Client: The target is a bacterial cupin domain-containing protein.

Target sequence: MSHGHVSADWYDQDRDEWVLLVEGGARLSLEGEGEIVLGPGDHLLIPAHVRHRVTWTDPARRTIWLAIHFD

Starting nanobody sequence: QVQLVESGGGLVQPGGSLRLSCAASGFAFDELDMSWVRQAPGEGFEWVSSISPNGKTDDGDSAKGRFTTSRDDAKNTLYLQMSNLQPEDTGVYYCATMEEPGNSWRIESWGQGTQVTVSS

Predicted starting complex, target first:
């Protein structure tokens, strides 16, 4: 789950989350791993309880994520 | 509970047309952006189109000029009218709700999908 251009707080969730960036561009920071740059077609599995936050989204176009949560 | 049920898929010849429907319940349909996404066999997901509460549409490259997205808020139903279908349009089509946290959009809830198969 992301909100806006830059998330103020880290997210920590109970379920695995698979995200796909389908439009736009973003940078995502995962717990202690630096920033991951995503463009259209890029995807990432965020394991449960791995803290993460969106650090940047492309201001020039809408950024669209597709998210799936697993048990 | 959000529920989204896609229907209207089927087998069609190249050049043909289909109209997909998505019945929605469990949320304020008239207040949310909605989208269509698809997944071809062996491929990743592709954003097809979105439609705002005021009816403004935004189309992905594959949909421009061929697909029309509409909504009927009185019936809580999202539609995708597809024309001039080609084999590369084959896949499972999903409707989804969208949220706009800040300046990005997140596809959050989506249905089971409806199969579209285009072959001669």

Consultant: All structures and binding changes here are computed predictions, not measurements.

Client: Numbering each chain sequentially, what comes of D to F at position 58 in the binder's CDR2, with R to N at position 106 in CDR3?

Consultant: This mutant is predicted to bind worse. Neither it nor the starting design is placed reliably on the target, so contacts cannot say why. The start remains the incumbent.

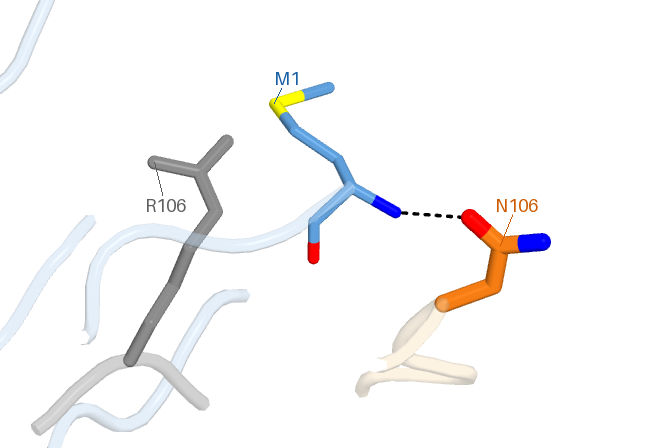
R to N at position 106 near target M1, with the old binder overlaid on the new pose (old side chain gray, new orange, target blue). Only one of the repeated predictions is pictured each time, with dashes for its possible hydrogen bonds; the description keeps to bonds found in a majority of the models.

Client: And R to F at position 106 alone?

Consultant: Predicted binding is about the same. Trading a positive charge for an aromatic ring leaves the pose uncertain.

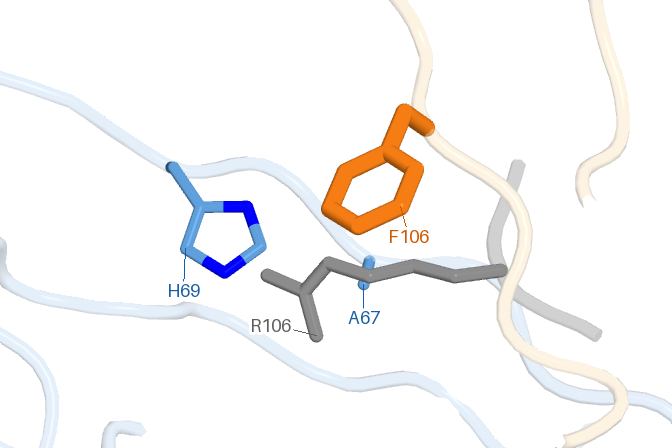
R to F at position 106 near target A67 and H69, with the old binder overlaid on the new pose.

Client: What about R to Y at position 106?

Consultant: Again, predicted binding hardly changes. Y106 does take a defined place, lying against target M1, H3, W65 and A67 and hydrogen bonding to E17, but this brings no clear advantage and is not kept.

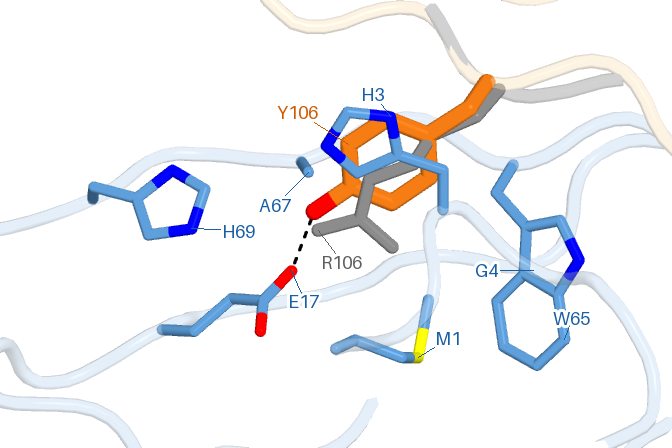
R to Y at position 106, with target M1, H3, E17, W65 and A67.

Client: How about D to I at position 58, with G to S at position 102 in CDR3?

Consultant: The pair is predicted to bind worse. It removes a charge and a flexible glycine, but without a trustworthy pose the cause stays open.

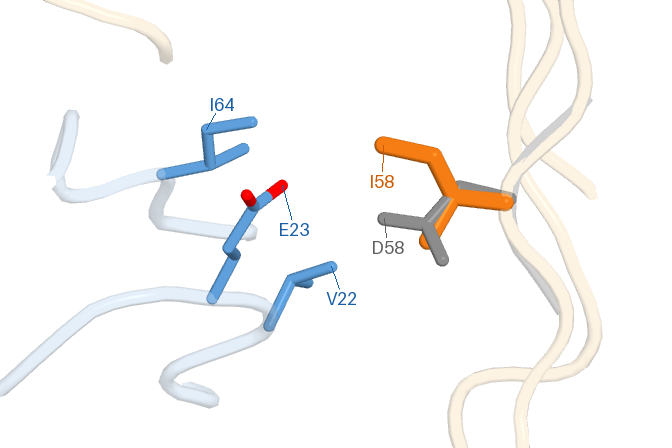
D to I at position 58 near target V22, E23 and I64, with the old binder overlaid on the new pose.

Client: And E to L at position 108, in CDR3?

Consultant: Worse binding is predicted. A greasy side chain replaces an acid, and there is no dependable interface to interpret.

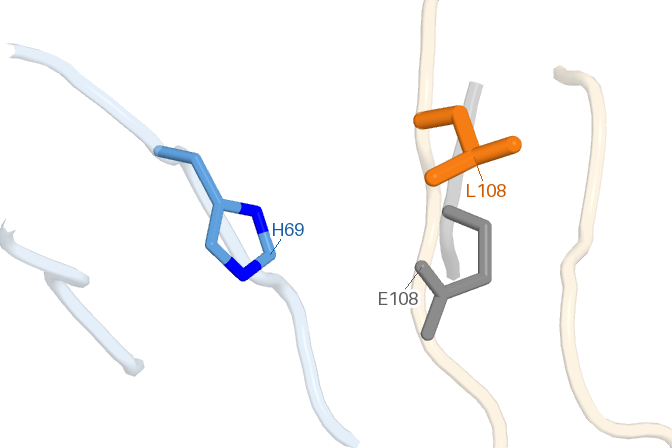
E to L at position 108, with target H69.

Client: What of P to I at position 101 and S to Q at position 104, both in CDR3?

Consultant: This mutant is predicted to bind better and becomes the incumbent. The previously uncertain pose is now defined, with I101 resting on target H5. Q104 lies against target G4, H5, T57, T63 and W65, hydrogen bonding to W65 and the G4 backbone. Glutamine may reach partners that serine cannot, and losing proline may free the loop, but neither substitution is isolated.

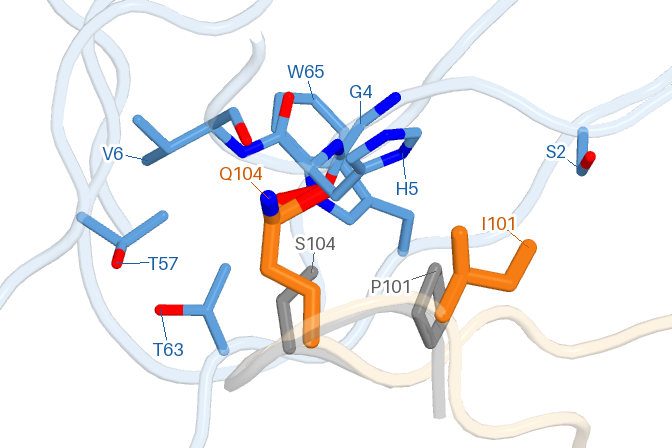
P to I at position 101 and S to Q at position 104, with target G4, H5, T57, T63 and W65.

Client: From there, what about I to V at position 101 with I to P at position 107, also in CDR3?

Consultant: It is predicted to bind worse, and the pose becomes uncertain. In the incumbent, I101 touches target H5, while I107 sits against target I64 and L66 and shares a backbone hydrogen bond with W65. Proline lacks the amide hydrogen used in strand pairing, a plausible cause, though the shorter valine may contribute.

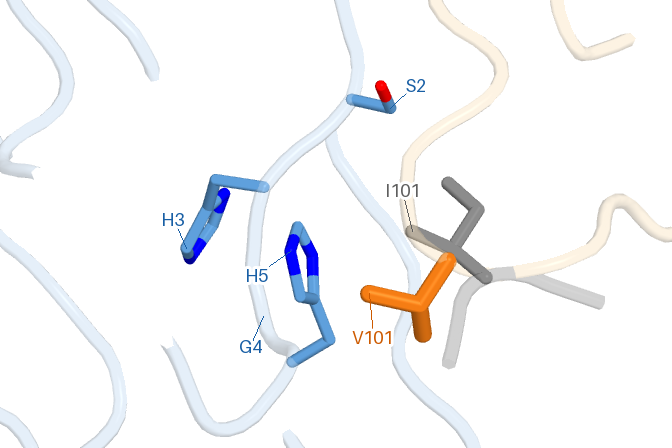
I to V at position 101 near target S2, H3, G4 and H5, with the mutant overlaid on the earlier pose.

Client: And D to L at position 58 with G to V at position 102?

Consultant: Predicted binding is far worse, with no reliable placement. Leucine cannot keep the salt bridge from D58 to target R62. G102 only grazes target H5, but valine could strain the loop there. Either might explain the loss.

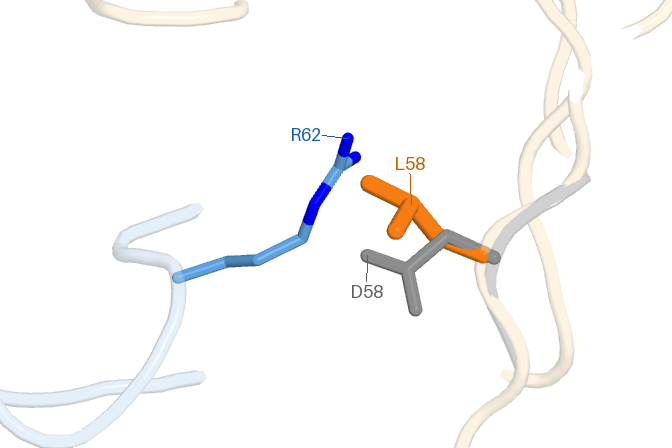
D to L at position 58 near target R62, with the mutant overlaid on the earlier pose.

Client: What does R to H at position 106 do?

Consultant: It leaves predicted binding essentially unchanged, so the incumbent stays. The side chain moves from target S2 to W65, while hydrogen bonds from binder S50 to target R62 and binder N103 to target T57 disappear. These changes may offset each other.

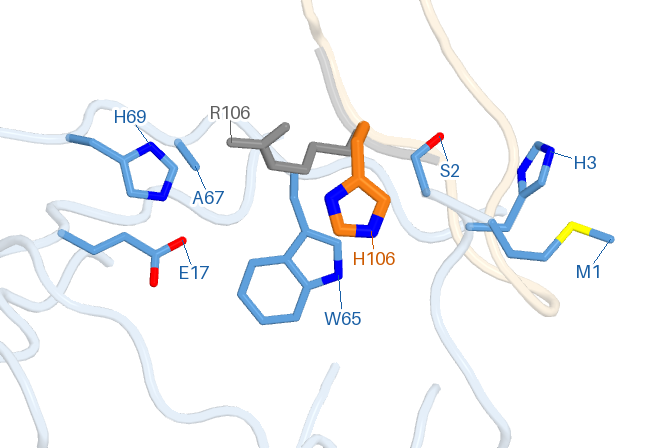
R to H at position 106, with target residues including S2 and W65.

Client: And Q to D at position 104?

Consultant: The mutant is predicted to bind worse and has no settled pose. Aspartate is shorter and charged, and lacks a side-chain hydrogen-bond donor, so it probably cannot reproduce glutamine's fit between target G4 and W65.

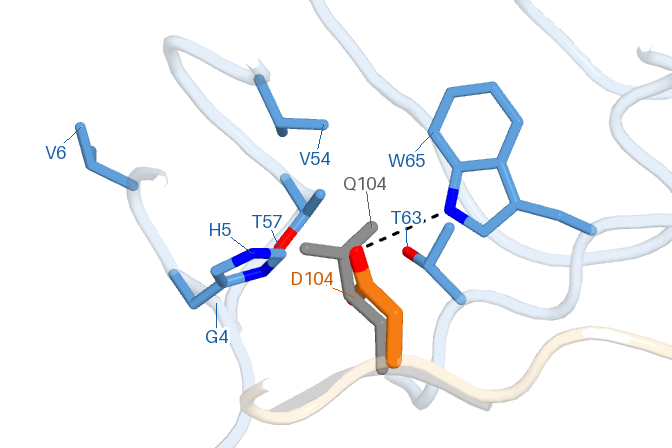
Q to D at position 104, with target G4, H5, T57, T63 and W65.

Client: How about W to Y at position 105 with R to F at position 106, neighbors in CDR3?

Consultant: Together they are predicted to bind better, and both are carried forward. Y105 keeps tryptophan's backbone hydrogen bonds to target T63 and W65 and its contact with I64, but no longer leans on R62. F106 meets target W65, where arginine met S2. Elsewhere, binder F45 leaves target L20, and binder S50 loses its bond to target R62. Aromatic packing on W65 may help, but the credit belongs to the pair.

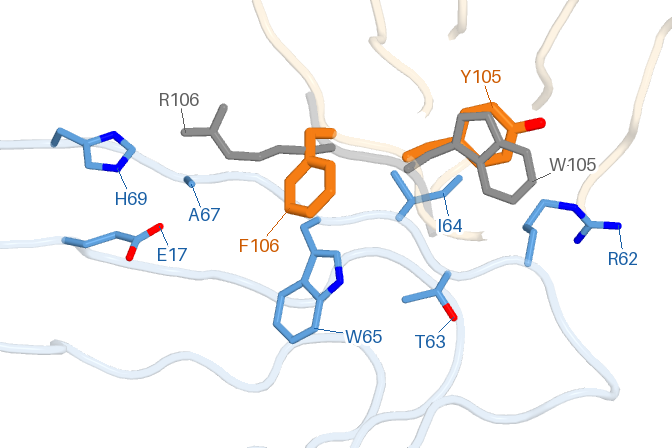
W to Y at position 105 and R to F at position 106, with target R62, T63, I64 and W65.

Client: What about E to Y at position 108?

Consultant: This mutant is predicted to bind far better and takes over as incumbent. E108 has no consistent partner, whereas Y108 lies against target A67 and H69. Binder F45 regains target L20, the binder's G102 backbone hydrogen bonds to target H5, and binder N103 bonds to the backbone of target S2. The broad ring probably covers this patch and steadies the loop. Leucine's poorer result hints that greasiness alone is insufficient, although that comes from the starting design.

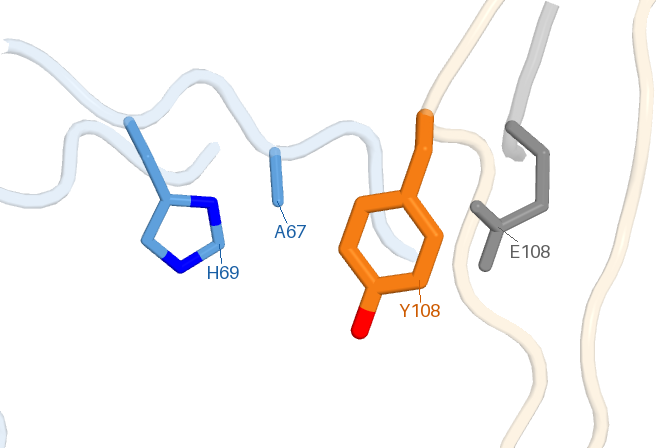
E to Y at position 108, with target A67 and H69.

Client: And F to L at position 106?

Consultant: Far worse binding is predicted. Leucine touches target L66 and A67 as well as phenylalanine's partner W65, and binder N103 gains a hydrogen bond to target T57. However, binder G102 and N103 lose hydrogen bonds to target H5, S2 and H3. In this incumbent, the ring may hold CDR3 in a shape that reaches the target's N-terminal loop.

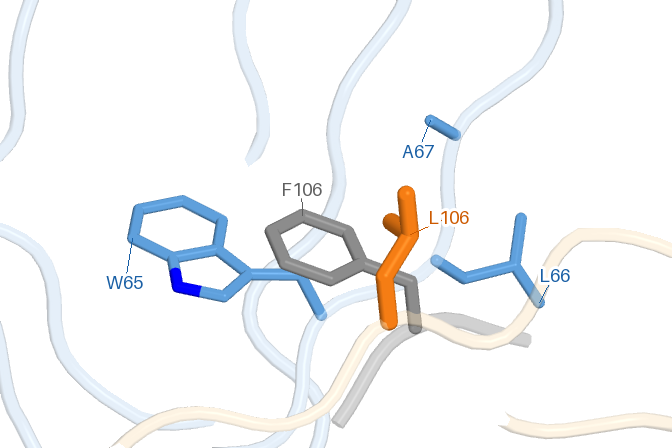
F to L at position 106, with target W65, L66 and A67.

Client: What of Y to R at position 105 with I to L at position 107?

Consultant: The pair is predicted to bind far worse. Both positions keep their backbone pairing and packing partners, but R105 brings a positive charge close to target R62, as does binder K64. Binder W47, D58 and M98 lose packing against target E23, R62 and I64, respectively. New contacts from binder F45 to target L66 and the binder's D59 backbone to target R62 apparently fail to compensate. Repulsion is a likely cause, though leucine's different branching may also matter.

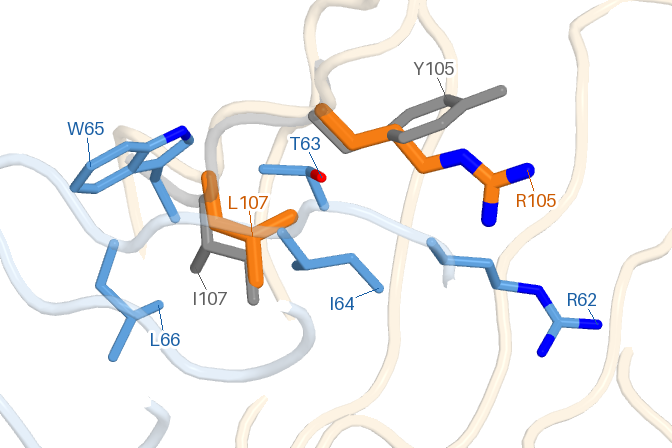
Y to R at position 105 and I to L at position 107, with target R62 through L66.

Client: How does G to E at position 102 fare?

Consultant: It is predicted to bind about equally well, so glycine stays. Glutamate keeps the backbone bond to target H5, rests against that residue, and adds hydrogen bonds to target H5, S7 and Y11. The cost of stripping water from its charge may cancel the benefit.

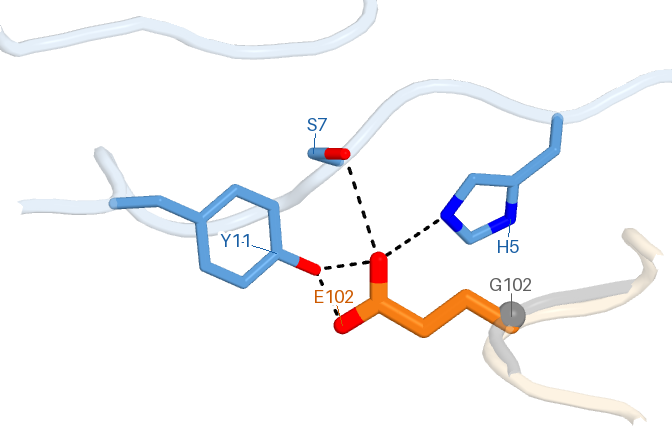
G to E at position 102, with target H5, S7 and Y11.

Client: And Q to D at position 104 in this incumbent?

Consultant: Here it is predicted to bind far worse. D104 still touches target T63 and hydrogen bonds to W65, and it adds a bond to H5, but contact with T57 goes. Binder Y105 gains a bond to target R62, while binder G102 and N103 lose theirs to target H5, S2 and H3. The shorter acid seems to find local partners at the expense of the neighboring loop.

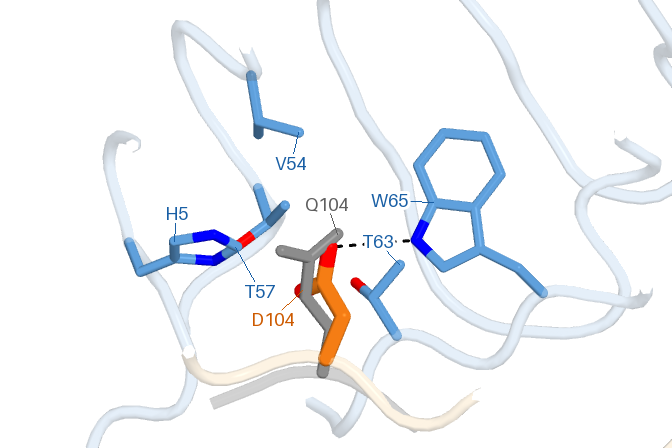
Q to D at position 104, with target H5, V54, T57, T63 and W65.

Client: Which design comes out best overall?

Consultant: The incumbent carrying I101, Q104, Y105, F106 and Y108. It is predicted to bind far better than the start, with a confidently modelled interface.

Its sequence: QVQLVESGGGLVQPGGSLRLSCAASGFAFDELDMSWVRQAPGEGFEWVSSISPNGKTDDGDSAKGRFTTSRDDAKNTLYLQMSNLQPEDTGVYYCATMEEIGNQYFIYSWGQGTQVTVSS

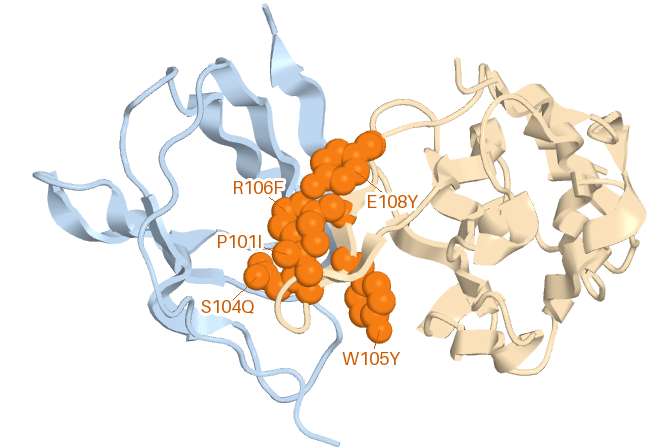
The whole final complex, with the target pale blue, the binder pale orange and side chains that differ from the start as orange spheres.

Client: What does this target want from a binder?

Consultant: The predictions favor a CDR3 that pairs like a strand with target T63, W65 and A67, through the backbone of binder positions 105 and 107. Along it, they favor an uncharged aromatic at 105 against target I64, phenylalanine at 106 against W65, isoleucine at 107 against I64 and L66, and tyrosine at 108 over A67 and H69.

Neutral amides suit the stretch just before. Binder Q104 hydrogen bonds to target W65, while binder N103 and the G102 backbone hold the target's N-terminal loop. Around this core, the acidic binder D58 pairs with target R62, and binder F45, W47, M98 and W110 cover a largely hydrophobic surface including target L20, I64, L66 and I68.

The predictions disfavor aspartate at binder position 104 and leucine at 106. Paired substitutions also caution against proline at 107, positive charge near target R62, and hydrophobic replacements for binder D58. Extra local contacts count for little when the rest of CDR3 loses its hold.